# A nanobody against restriction endonuclease subunit S

This site on restriction endonuclease subunit S from Companilactobacillus poses a problem of mixed chemistry. Its arginines, aspartates and tyrosines lie among leucines and isoleucines, largely on loops, so a binder must accommodate charged and greasy groups side by side.

Target sequence: MVPEIRFADFTGDWEQRKSGEIFSSTSKKGYPELPVLSVTQDHGVVKRENLNIDIKYDKTTLKNYKLVSNGDFIISLRSFQGGFELSRTRGIVSPAYTVFEFKNPREHNHEFWKNWFKTFKFIQSLKTITFGIRDGKSISFSEFKSLRNTFPADVKEQEQIGNLLEKIDSVINLQHEQLNKLESLKKYLLQKLFI

Starting nanobody: DVQLVESGGGVVQPGGSLRLSCVASGYSISDFIMGWYRQAPGKEREKVAHIEGSDTTDYADSAKGRFTISRDESKNTVYLQMNSLRPEDTAAYYCRAFDEYTARQYWGQGTLVTVSS

The two are predicted to dock like this:
């Protein structure tokens, strides 16, 4: 199978492999001084302190939290709604989260896989393994291991796809920021130009 | 939809105990940061305790040593055991479910606790 749109100079079928052949889970603990991270729908993996919620745990509690390294993925607690998120921040997460990494990081591109996990096809495949499970349960790594993924074998093709989508995301974010600034300006002018 | 129903409030003497319950429906409580908040008349609502799916807990200073948050996944219920109650603990107590993924929060209707001498 090949995509309908493709960068020049790439040929051949995309590979299909189970997640267990590509990824391994991690569960390193004992880093209570690192920032606690949250997995969010709109902003990916962020520091919990940036969510402006009043949640503080002592260092003895945080010793049991899992290390997240730059380039790790995290399965959120609401995972069949597309909650597979890439972290670009070193930190720690609750033991309830699943943290996973590439077995062979030189063969794969992080931004490609971040976007693969957002595709309709991947999200639909999550529903096949959660059949009969009540809403709100997180997908375990064991369940994730059985899912099939379709991707280009050539990491350069993954990189071009990942880079394109990263650039598009950057433009989208800038447009949102510009819209927010204009809305704030209008609100200010409505307050100051009228009685 | 997540629905939260609190119970267990009432009138109690200083030094007494109450156990509050929060029954959730719609989603598993393990998916949320569950918490108890309280609001005394004329005051802002304040945190009492939180618990998340790993059984990690956090307490406000006013609750430490006297209050215990816990949960029972089989009943989809969060509890607040309140011991050594004082008149200043008089408030409406609210259960909250916070979904970090969507940044949405859900509140129960509240249960009244009155500590009167």
């Amino acid at each position: 199978m090949v995509p309908e749109i493709r960068f020049a100079d790439f040929t051949g079928d995309w590979e299909q492999r189970k997640s267990g052949e590509i990824f391994s889970s991690t569960s390193k603990k004992g880093y209570p001084e690192l920032p606690v991270l949250s997995v969010t729908q709109d902003h990916g993996v962020v520091k919990r302190e940036n969510l402006n919620i009043d949640i503080k745990y002592d260092k003895t509690t945080l010793k049991n939290y899992k290390l997240v390294s730059n380039g790790d993925f995290i399965i959120s607690l609401r995972s069949f709604q597309g909650g597979f998120e890439l972290s670009r921040t070193r930190g720690i997460v609750s033991p309830a989260y699943t943290v996973f990494e590439f077995k062979n990081p030189r063969e794969h591109n992080h931004e490609f896989w971040k976007n693969w996990f957002k595709t309709f096809k991947f999200i639909q495949s999550l529903k096949t393994i959660t059949f009969g499970i009540r809403d709100g349960k997180s997908i375990s790594f064991s369940e994730f291991k059985s899912l099939r993924n379709t991707f280009p074998a050539d990491v350069k093709e993954q990189e071009q796809i990942g880079n394109l989508l990263e650039k598009i995301d950057s433009v989208i974010n800038l447009q949102h920021e510009q819209l927010n600034k204009l809305e704030s300006l209008k609100k200010y002018l409505l307050q100051k130009l009228f009685i | 939809d997540v629905q939260l129903v609190e119970s267990g409030g009432g009138v109690v003497q200083p030094g007494g105990s109450l156990r509050l319950s929060c029954v959730a429906s719609g989603y598993s409580i393990s998916d949320f940061i569950m918490g108890w908040y309280r609001q005394a008349p004329g005051k802002e609502r304040e945190k009492v305790a939180h618990i998340e799916g790993s059984d990690t807990t956090d307490y406000a200073d006013s609750a430490k040593g006297r209050f215990t948050i816990s949960r029972d996944e089989s009943k989809n219920t969060v509890y607040l055991q309140m011991n050594s109650l004082r008149p200043e603990d008089t408030a409406a107590y609210y259960c909250r479910a916070f979904d970090e993924y969507t940044a949405r929060q859900y509140w129960g209707q509240g249960t009244l606790v009155t500590v009167s001498s």

Numbering is sequential along each chain and follows no antibody scheme. All structures are predicted and all binding outcomes inferred from them, with nothing measured. Each variant is compared with the parent sequence, the best design so far, and every mutation is in the binder.

## CDR2 beside the target's K56

The binder is changed by D58Y, with no net effect predicted on binding. The aspartate lies against the target's K56 and hydrogen-bonds to its backbone. Tyrosine gives up that bond but packs on the target's K56 and Y57, while the binder's K47 loses its salt bridge to the target's D54. The trade appears even, and the parent sequence stays.

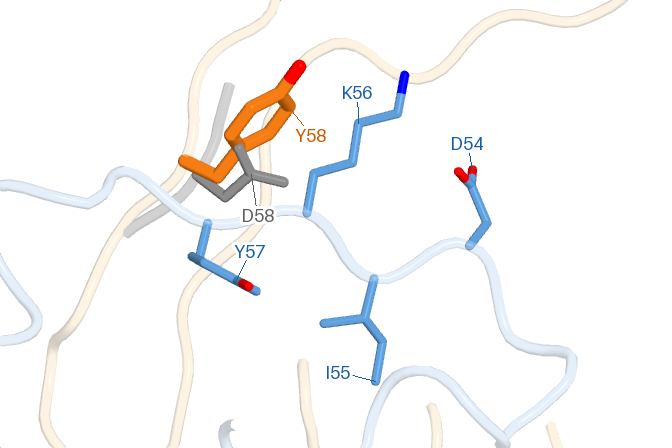
D58Y near the target's K56 and Y57, with the old side chain gray, the new one orange and target residues blue. These views use one predicted model apiece and draw its polar contacts as dashes; the text follows the consensus of the predictions, so the two can differ.

With D58G, the binder likely ranks alongside the parent sequence. Glycine only grazes the target's K56, and the K47 salt bridge again disappears. Aspartate is kept, though this side chain seems dispensable here.

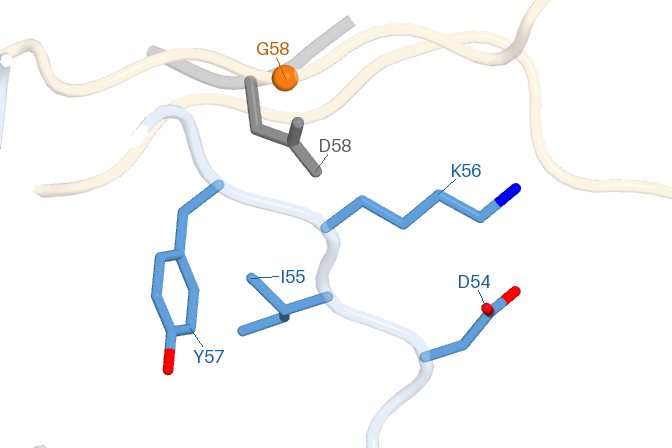
D58G beside the target's D54, I55, K56 and Y57.

## CDR1 and CDR3

D31L and A103V, placed together in the parent sequence, favorably shift predicted binding. In CDR1, D31 contacts only the target's G136, whereas leucine also reaches R78 and D135. In CDR3, A103 has no steady partner, whereas valine meets the target's L51. Added nonpolar packing plausibly explains the gain, though neither mutation can be credited alone. Both are carried forward.

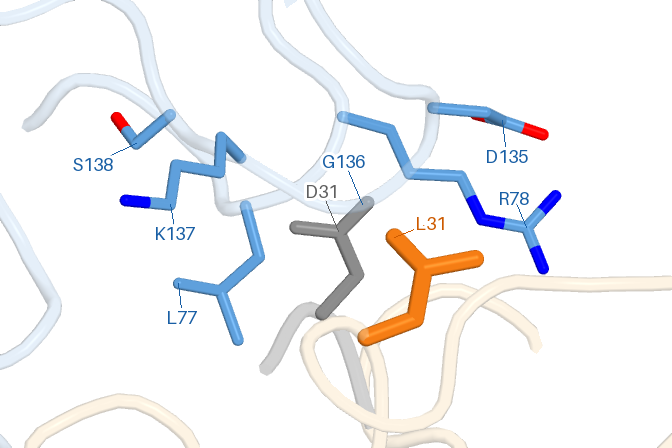
D31L among the target's L77, R78, D135 and G136.

The next variant carries L31V, and the modelled result is no net change in binding. The shorter valine keeps the target's R78 and G136 but no longer reaches D135. The binder's Y27 picks up contact with R78, perhaps compensating. Leucine remains.

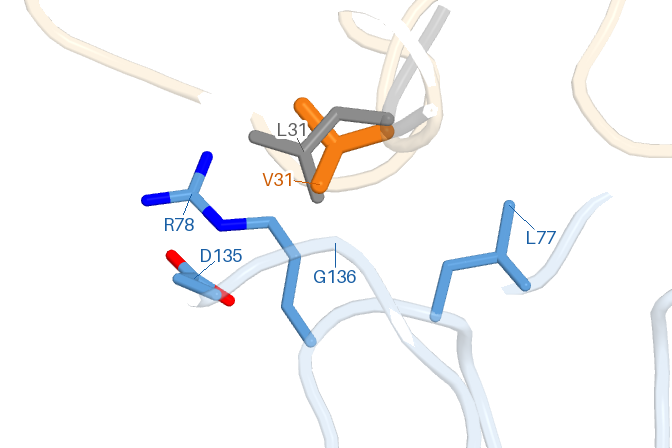
L31V near the target's R78, D135 and G136.

With Q105L, the binder is predicted to rank above the parent sequence. Glutamine makes no lasting contact from this CDR3 position, while leucine settles against the target's I53, a natural pairing of aliphatic side chains. The target's D54 also gains a hydrogen bond from the binder's Y37 and a salt bridge from its R96, so the benefit may be partly indirect. L105 joins the parent sequence.

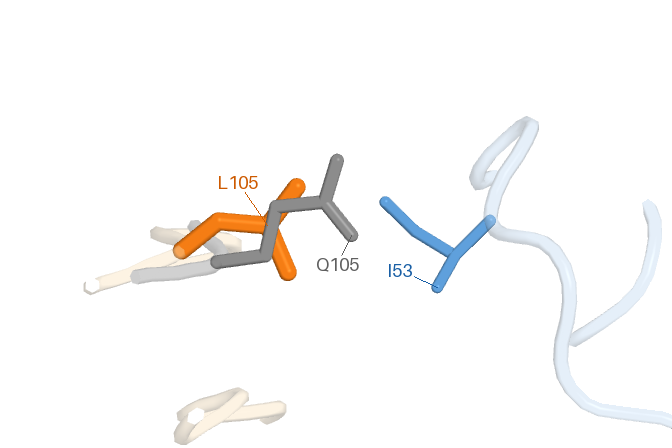
Q105L beside the target's I53.

## CDR2 at the target's P95

S54L moves computed binding in a favorable direction. Serine and leucine both rest on the target's P95, but leucine probably suits the nonpolar proline ring better. Other contacts rearrange too: the binder's H50 hydrogen-bonds to the target's Y57 and its K47 to the backbone of K56, while its Y37 lets go of the target's D54. The mutation is retained.

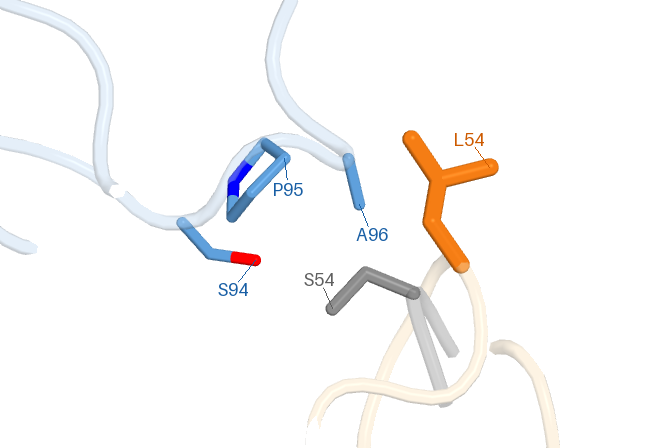
S54L near the target's S94, P95 and A96.

## CDR1 along the target's G136

The binder is changed by L31Y, and no net effect on binding is expected. The ring keeps the target's R78 and G136 and exchanges D135 for L77. Leucine stays, but valine and tyrosine serve about as well, suggesting room for several sizes.

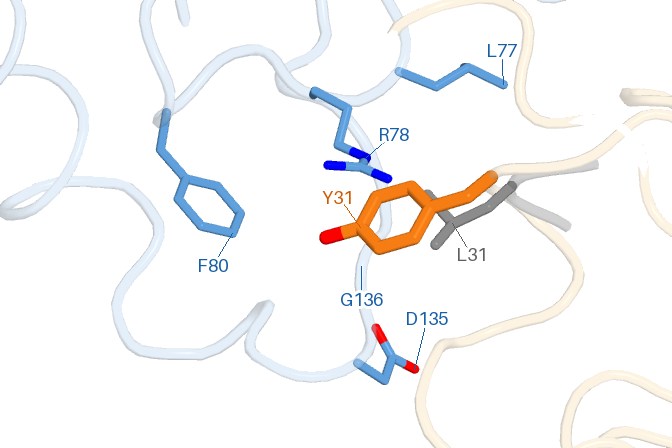
L31Y among the target's L77, R78, F80, D135 and G136.

With S30A, predicted binding is on a par with the parent sequence. Serine merely brushes the target's D135 and G136. Alanine packs on G136, while the binder's L31 loses D135. The hydroxyl appears to contribute little, and the mutation is not adopted.

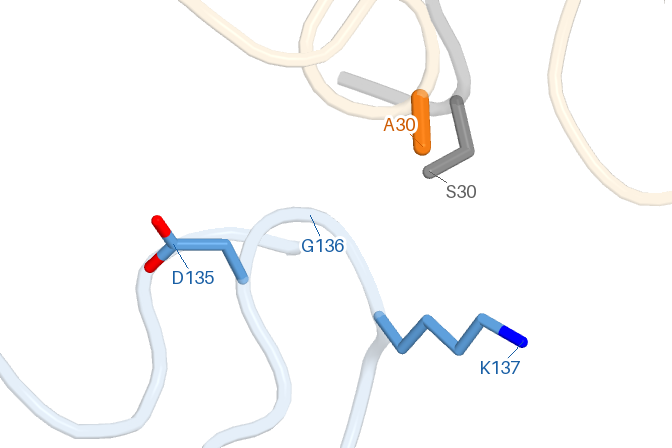
S30A beside the target's D135, G136 and K137.

## CDR2 near the target's A96 and T61

L54F and T57I, introduced together, unfavorably shift modelled binding. Phenylalanine keeps leucine's contact with the target's P95 and adds A96. The binder's T57 makes a backbone hydrogen bond to the target's T61, which isoleucine scarcely contacts. Losing that bond may be the cost, but this variant cannot separate the mutations, and both are dropped.

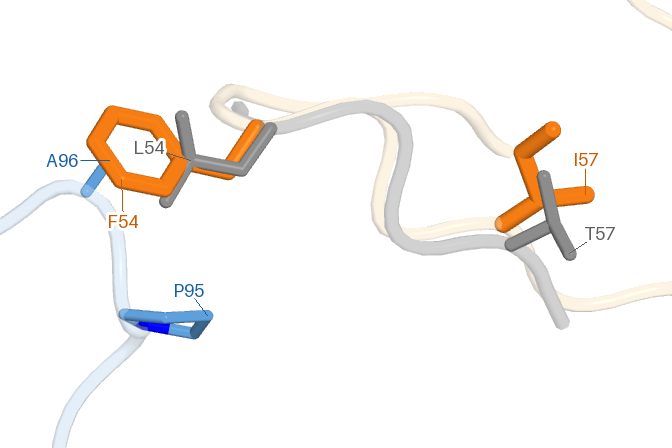
L54F and T57I, with the target's P95 and A96.

The G53E variant is predicted to bind much as the parent sequence does. Glutamate packs on the target's A96, which glycine hardly reaches. However, the binder's neighboring E52 loses its salt bridge to the target's R48, and H50 loses its hydrogen bond to the target's Y57. The contacts do not clearly explain why these losses are tolerated. Glycine stays.

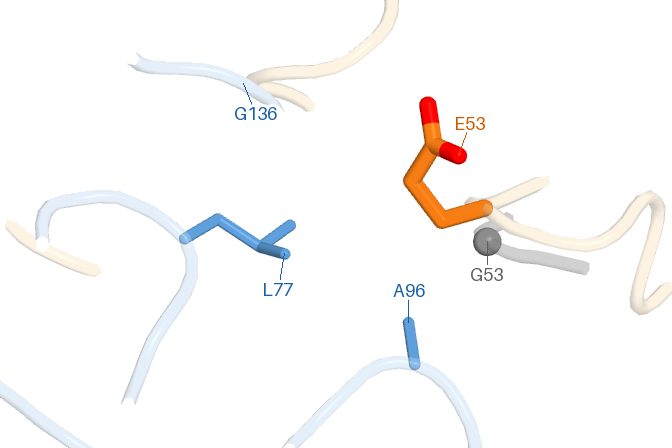
G53E near the target's L77, A96 and G136.

## CDR3 and CDR1 around the target's R78

With Y101W, the binder likely ranks level with the parent sequence. Tyrosine packs on the target's T40, Q41, S76 and R78. Tryptophan gives up S76, adds V39 and G83, and hydrogen-bonds to Q81. Both keep a backbone-to-backbone hydrogen bond with Q41, so either aromatic seems to fit. Tyrosine is kept.

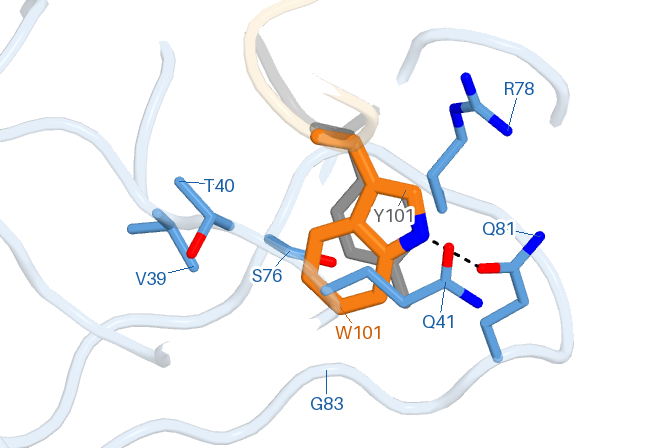
Y101W among the target's T40, Q41, S76, R78 and Q81.

S28N leaves predicted binding where it was. Asparagine lies against the target's D135, which serine only skims, but the binder's L31 loses that same partner. One contact seems to replace another, and the parent sequence is unchanged.

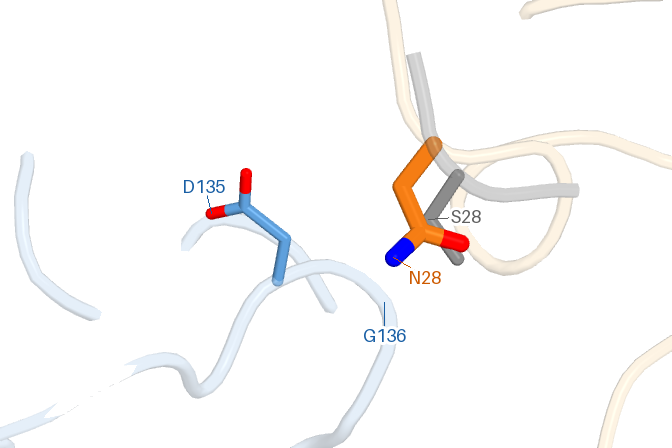
S28N beside the target's D135 and G136.

The binder is changed by Y59K and D99S, and a large impairment of binding is predicted. In CDR2, Y59 has only marginal contact with the target's D58, and lysine finds no steady partner. In CDR3, D99 forms a salt bridge with the target's R78, which neutral serine cannot replace. That lost charge pair is the likeliest cause, although neither mutation is tested alone and the binder's H50 also loses its bond to the target's Y57. Both are discarded.

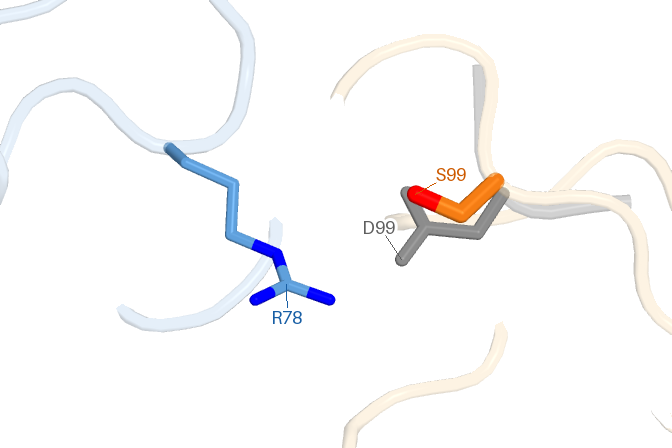
D99S beside the target's R78.

## CDR3 at the target's L51 and I53

With V103A and L105Q, which restore the starting residues, the binder is expected to rank below the parent sequence. V103 packs on the target's T40 and L51, whereas alanine only grazes L51. Glutamine loses leucine's contact with the target's I53. This agrees with the earlier gain from Q105L, but leaves valine's own share unresolved. V103 and L105 stay.

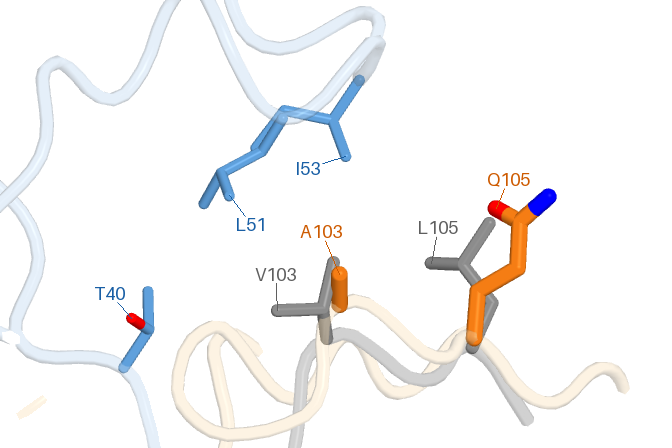
V103A and L105Q near the target's T40, L51 and I53.

## CDR2 at the target's T61

T57L, placed in the parent sequence, shifts computed binding unfavorably. As with isoleucine, the backbone hydrogen bond to the target's T61 disappears and little contact remains. Since that bond uses the main chain, the larger nonpolar side chains may act by displacing the loop. T57I could therefore account for the earlier decline alongside L54F. Threonine is kept.

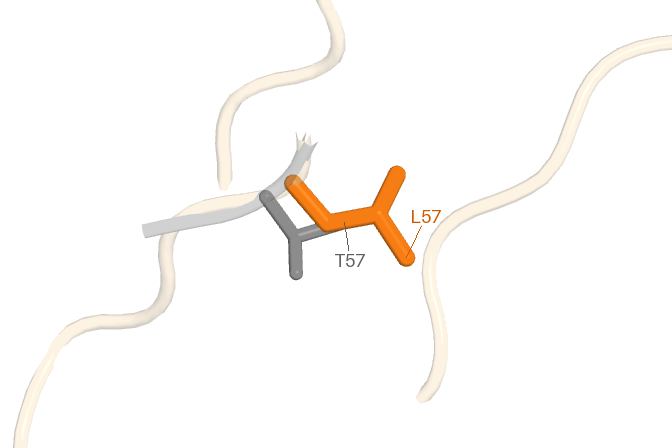
T57L, with no target residue close enough to be drawn.

## What this target wants

The best design carries D31L, S54L, A103V and Q105L. It is predicted to bind far better than the starting nanobody, with a confidently modelled interface.

Final sequence: DVQLVESGGGVVQPGGSLRLSCVASGYSISLFIMGWYRQAPGKEREKVAHIEGLDTTDYADSAKGRFTISRDESKNTVYLQMNSLRPEDTAAYYCRAFDEYTVRLYWGQGTLVTVSS

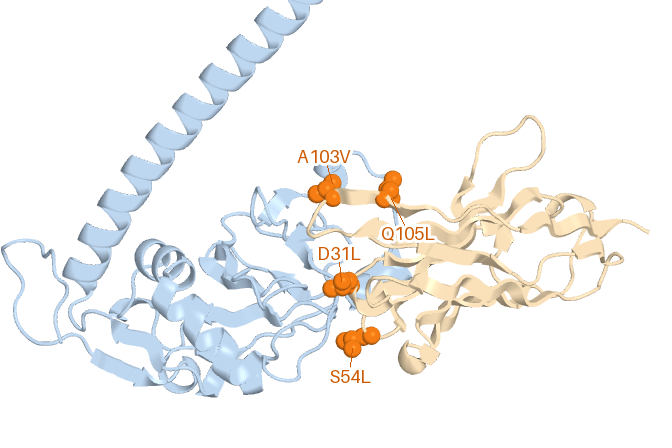
The final complex, with the target pale blue, the binder pale orange and side chains that differ from the start as orange spheres.

The predictions favor a binder that meets the target's arginines with acids: D99 pairs with R78, and E52 and E100 with R48. Of these, D99 has the best, though indirect, support. E100 is never varied, and the E52 bridge is lost in one variant without a net penalty.

They also favor nonpolar side chains against the target's greasy spots, most clearly leucine at binder position 105 for I53 and at 54 for P95. The binder's V103 and F98 help cover the target's L51, though their individual value is untested. Position 101 accepts tyrosine or tryptophan beside the target's Q41, and position 31 accepts leucine, valine or tyrosine against R78 and G136.

The substitutions tried at binder positions 28, 30, 53 and 58 make little predicted difference. The changes to avoid are replacing the binder's T57 with leucine or, probably, isoleucine, trimming V103 while making position 105 polar, and removing the D99 charge, at least in combination with Y59K.